The target is the redox-sensing transcriptional repressor Rex from an Actinomycetes bacterium.

Target sequence: MPAGRRLVPAATAGRLPVYHRVLTELLDRGVESVSSQELAELSGSNPAKLRKDLSHLGSFGTRGVGYSVEYLHFHISRELGIARELPVVIVGAGNLGQALAGYTAAMGRGVVVLGVFDADRSVVGSTVAGHTVKALSSLPRALKGKDGVVGVIATPAEAAQAVADRLVACGVSGLLNFASGVLTVPADVEVRSIDVGLELRVLAFHSHHRSSNNAVSRHGDAEAVDAEAVPAATHEEIA

Starting nanobody, numbered sequentially along the chain: DVQLQASGGGSVQAGGSLRLSCVASQNIYNFYAMGWYRQVPGSQRERVALIRDRKTIYAGSVEGRFTISRDNAKNSIYLQMNNLKPEDSAVYYCRALDDEFYWGQGTQVTVSS

All structures and binding outcomes here are computed predictions rather than measurements.

Is binding impaired by Y to W at position 32 together with L to Y at position 97?

Prediction: Yes, severely. In the starting design, Y32 in CDR1 hydrogen-bonds to target H73 and rests against target F74 and A83, while L97 in CDR3 meets target E70 and Y71. The candidate has no dependable binding pose. Both replacements are bulkier, so crowding is plausible, but neither can be blamed alone. The starting design remains the current lead.

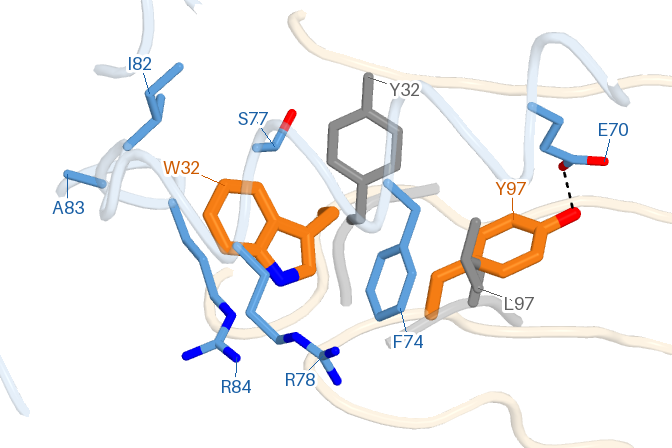
Mutations at 32 and 97 near target E70, F74 and A83, with old side chains gray, new ones orange and target residues blue. In every panel, a dashed line is a polar contact in that particular model; the text counts only contacts that most of the models share.

Would R to L at position 54 likely compromise the binder's hold?

Prediction: Unlikely; the hold probably stays about the same. R54 in CDR2 hydrogen-bonds to the backbone of target T104 and touches target A105, whereas leucine lies against target G108. The arginine's bond seems dispensable, but the swap offers no clear gain and is not kept.

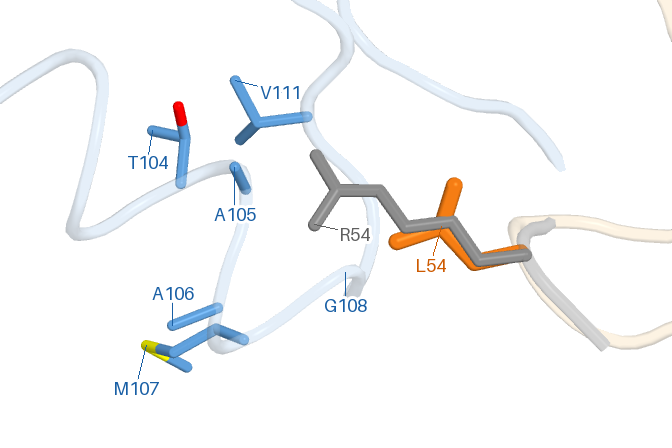
R to L at 54 beside target T104, A105 and G108.

After Y to N at position 29 and F to L at position 101, does the binder attach better?

Prediction: No, far less well. Y29 in CDR1 covers the hydrophobic target residues P87 and L114 and hydrogen-bonds to target D147. F101 in CDR3 leans on target Y71. With both rings gone, no reliable pose emerges, perhaps because too much nonpolar contact is lost. Both mutations are dropped.

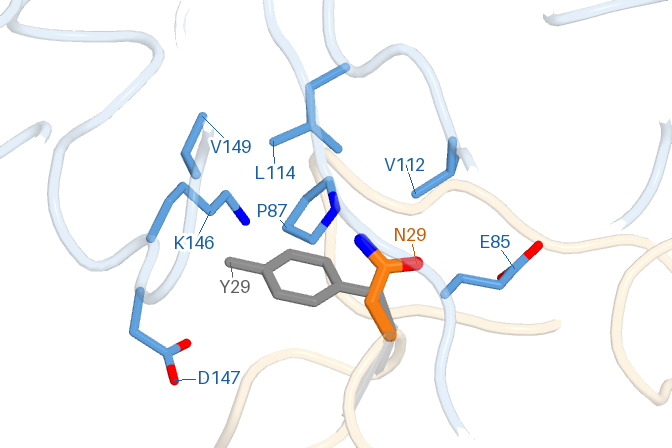
Y to N at 29, overlaid on the lead's pose, near target P87, L114 and D147.

Is binding impaired by D to N at position 98 plus F to R at position 101?

Prediction: Yes, impaired. In CDR3, D98 forms a salt bridge with target R84, while neutral N98 only brushes target F74. R101 keeps little of the phenylalanine's contact with target Y71. Either loss could matter, and the current lead stands.

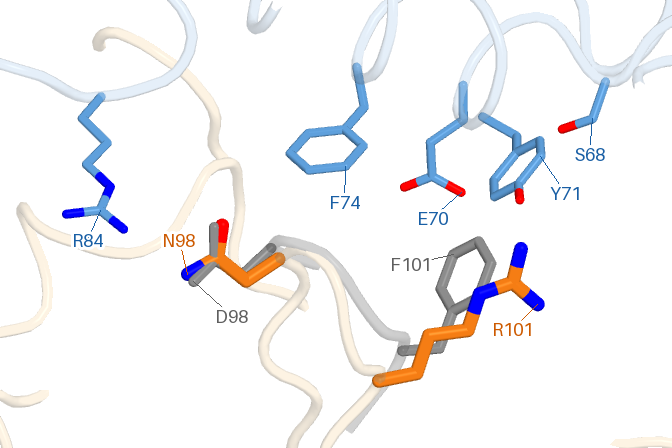
Mutations at 98 and 101 near target Y71, F74 and R84.

Would R to T at position 52 likely weaken the hold on the target?

Prediction: Yes, likely weakening it. R52 in CDR2 lies along target L27 and H73 and pairs with the negative charge of target D28. Threonine hardly reaches L27. Although binder R54 picks up a salt bridge to D28 and binder Y32 gains contact with target S77, the CDR1 residues N27, Y29 and N30 lose hydrogen bonds to target D147. Arginine's length and charge both appear useful, and it stays.

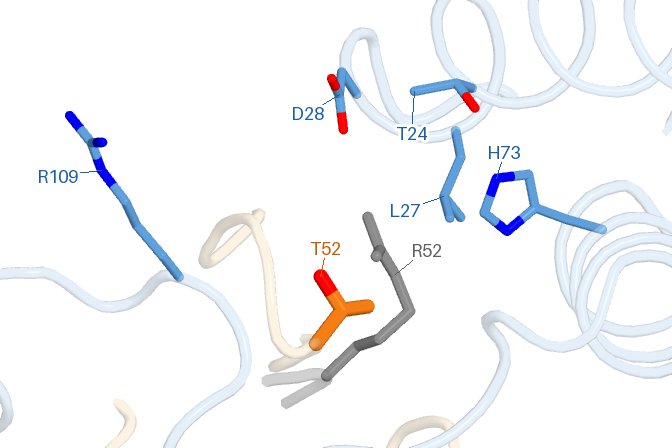
R to T at 52 beside target L27, D28 and H73.

Does the binder attach better with Y to R at position 29 and D to M at position 53?

Prediction: No, it attaches less well. In CDR2, D53 sits near the like charge of target E85, and methionine replaces that pairing with contact against target R84 and E85. However, R29 gives up the tyrosine's contacts and merely grazes R84, while binder N27 loses its grip on target G145 and K146. The CDR1 losses may outweigh any relief at 53. Neither mutation is kept.

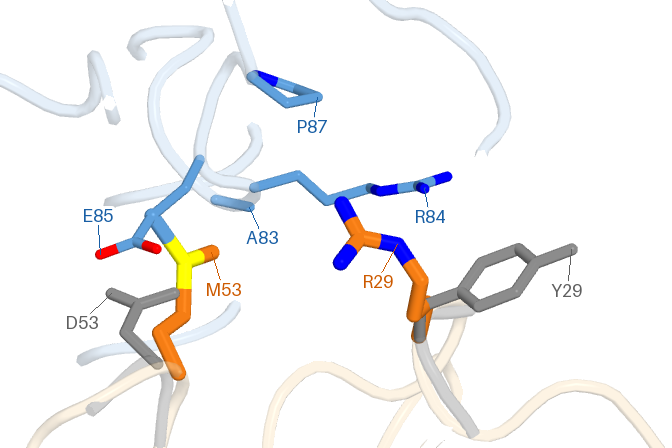
Mutations at 29 and 53, with the old binder overlaid on the new pose, near target R84, E85 and P87.

Is binding impaired by Y to H at position 32 combined with D to F at position 98?

Prediction: Not at all; it's enhanced. The smaller H32 retains the hydrogen bond to target H73 and the contacts with F74 and A83, and also bonds to the A83 backbone. F98 surrenders the salt bridge to target R84 and only skims F74. Nearby, binder E100 gains a hydrogen bond to target Y71, while binder D99 loses its salt bridge to target R78. Histidine's fit is a plausible explanation, though the credit belongs to the pair. This candidate becomes the current lead.

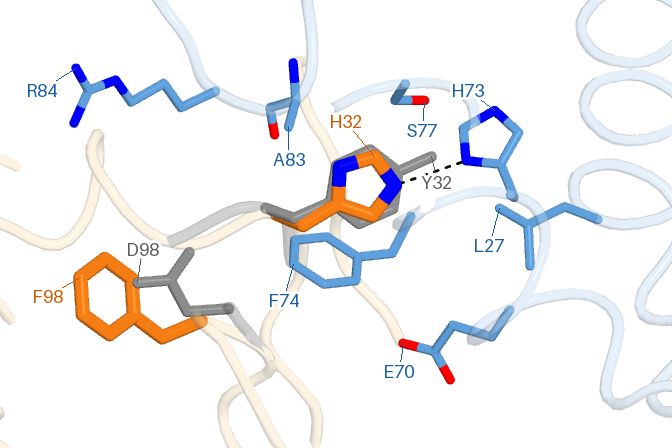
Mutations at 32 and 98 near target H73, F74, A83 and R84.

Would H to Y at position 32 with E to R at position 100 likely compromise the hold?

Prediction: Yes, likely compromising it. Tyrosine still bonds to target H73 but lacks the bond to the A83 backbone. In CDR3, R100 finds no lasting partner where glutamate bonded to target Y71. Binder N27 and Y29 also lose hydrogen bonds to the target loop carrying K146 and D147. Either mutation could be responsible, and both are discarded.

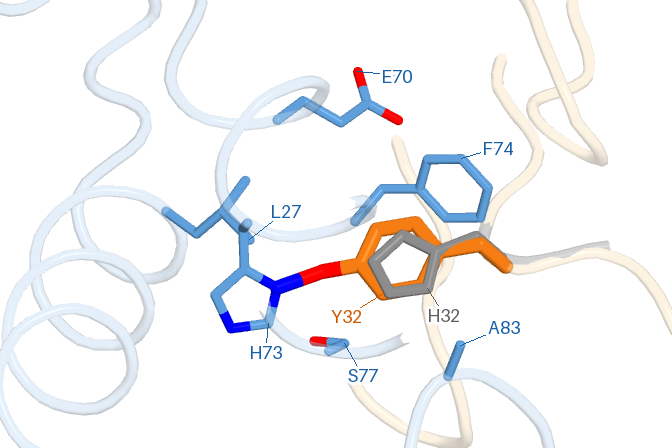
H to Y at 32 among target H73, F74 and A83.

After D to G at position 53, does the binder attach better than before?

Prediction: Yes, it attaches better. In the current lead, D53 hydrogen-bonds to the backbone of target G110 but remains close to the acidic target E85. Glycine has neither the bond nor the charge, and scarcely meets E85. Removing the repulsion probably outweighs the lost bond, though backbone flexibility could also help. G53 is carried forward.

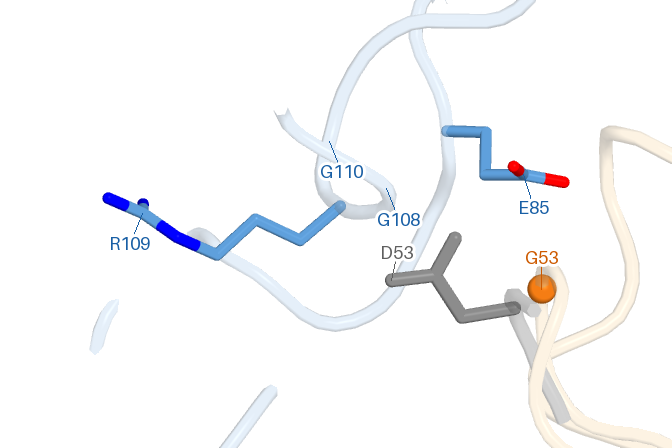
D to G at 53 near target E85 and G110.

Is binding impaired by R to V at position 95 together with L to Y at position 97?

Prediction: Yes, greatly. R95 in CDR3 forms a salt bridge with target E70, and L97 nestles against target E70 and F74. The candidate cannot be placed on the target with confidence. Lost charge pairing, added bulk or both may be the cause. The current lead is unchanged.

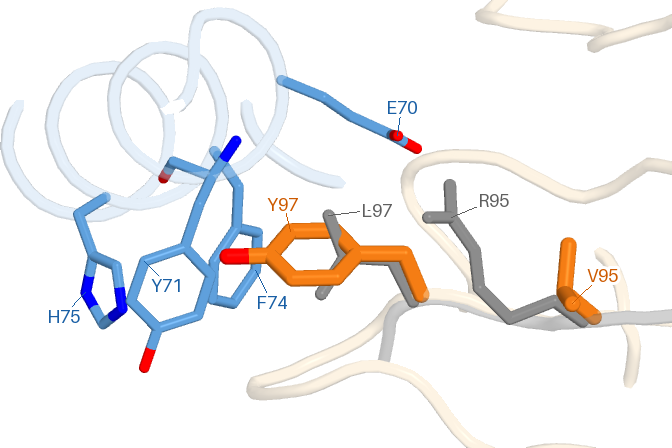
Mutations at 95 and 97, overlaid on the lead's pose, near target E70 and F74.

Would A to L at position 33 and I to V at position 57 likely loosen the hold?

Prediction: Unlikely; the hold would probably tighten. In CDR1, A33 hardly reaches target E70, whereas leucine settles against it. In CDR2, the shorter V57 keeps isoleucine's contact with target D28 but leaves target L27. Binder framework residue Y37 gains a hydrogen bond to E70, while binder L97 loses contact with it. Better filling around E70 may explain the gain, though neither mutation is tested alone. Both join the current lead.

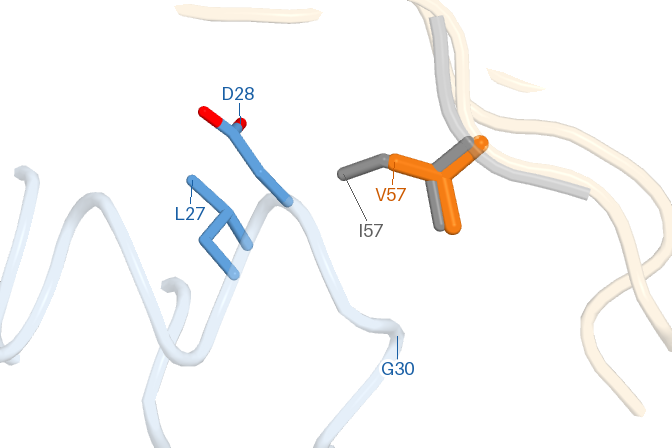
I to V at 57 beside target L27 and D28.

Does the binder attach better with H to Y at position 32 and F to D at position 98?

Prediction: No, much less well. These starting residues restore binder D99's salt bridge to target R78, and Y32 reaches target S77. Yet D98 does not regain target R84, the bond from position 32 to the target A83 backbone disappears, and binder Y29 loses its backbone pairing with target E85. Those backbone bonds may matter more than the added contacts. H32 and F98 stay.

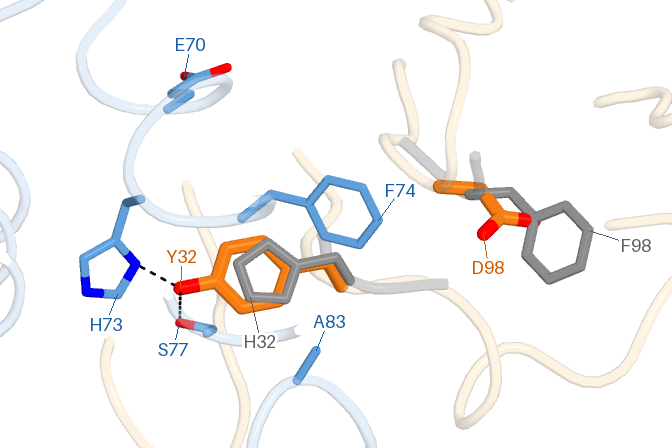
Mutations at 32 and 98 near target H73, F74, S77 and A83.

Is binding impaired by L to Y at position 33?

Prediction: Yes, sharply. Leucine contacts target E70, while tyrosine also reaches target L27, H73 and F74, hydrogen-bonding to H73 and the F74 backbone. Meanwhile, binder N27 and Y29 lose hydrogen bonds to target D147, and Y29 loses its backbone bond to target E85. The large ring probably shifts CDR1, so local gains come at the expense of the wider interface. Leucine is retained.

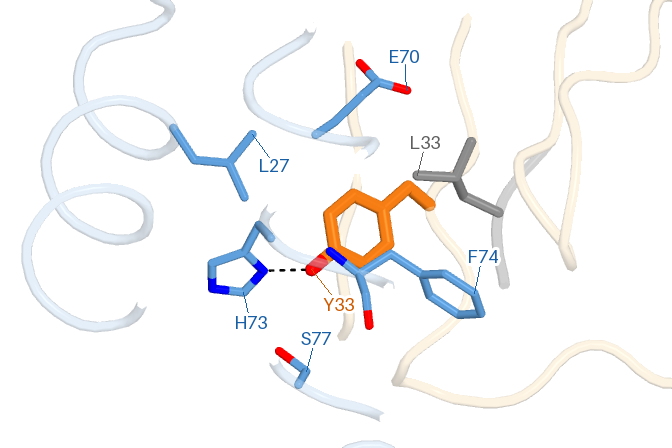
L to Y at 33 among target L27, E70, H73 and F74.

Would H to F at position 32 with R to Y at position 54 likely compromise the hold?

Prediction: Yes, likely by a wide margin. In the current lead, H32 hydrogen-bonds to target H73 and the A83 backbone, and R54 to the backbone of target A105. No trustworthy pose remains after the mutations. Phenylalanine cannot make histidine's bonds, but a ring at 54 might also interfere. Neither is adopted.

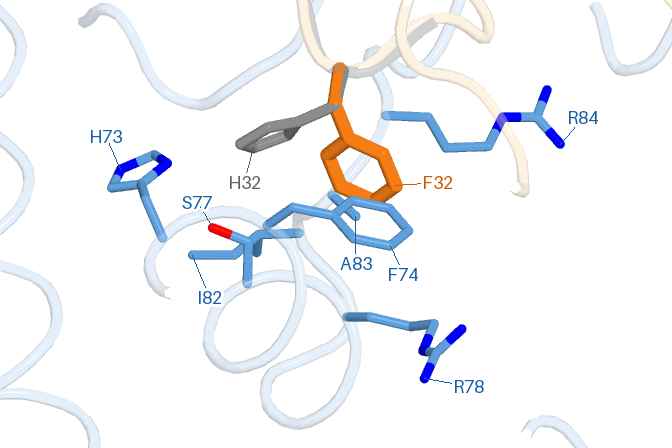
H to F at 32, overlaid on the lead's pose, near target H73, F74 and A83.

The best design overall carries H32, L33, G53, V57 and F98, and is predicted to bind far better than the starting nanobody.

Final sequence: DVQLQASGGGSVQAGGSLRLSCVASQNIYNFHLMGWYRQVPGSQRERVALIRGRKTVYAGSVEGRFTISRDNAKNSIYLQMNNLKPEDSAVYYCRALFDEFYWGQGTQVTVSS

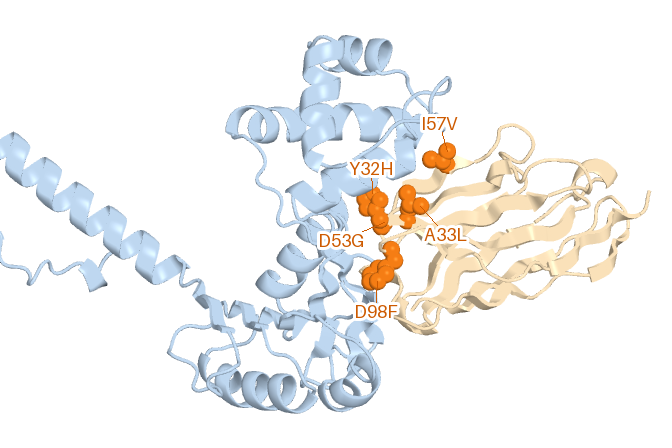
The final complex, with the target pale blue, the binder pale orange and the changed side chains as orange spheres.

Against Rex, the predictions favor a well-seated CDR1: tyrosine at 29 over target P87 and L114, with binder N27, Y29 and N30 hydrogen-bonding to target D147. At 32 they favor a compact polar ring bridging target H73 and A83, although histidine is only assessed alongside other mutations. Position 33 appears to suit a medium aliphatic side chain against target E70. Binder arginines at 52 and 95 pair with target D28 and E70, while L97 and F101 cover target F74 and Y71. Position 54 tolerates leucine, and glycine is preferred at 53.

The predictions argue against a negative charge facing target E85, a short side chain at 52 and tyrosine at 33. With less certainty, they also discourage bulkier rings at 32 and 97 and removing the rings at 29 and 101. Extra local contacts seem a poor trade when they loosen CDR1 from target D147.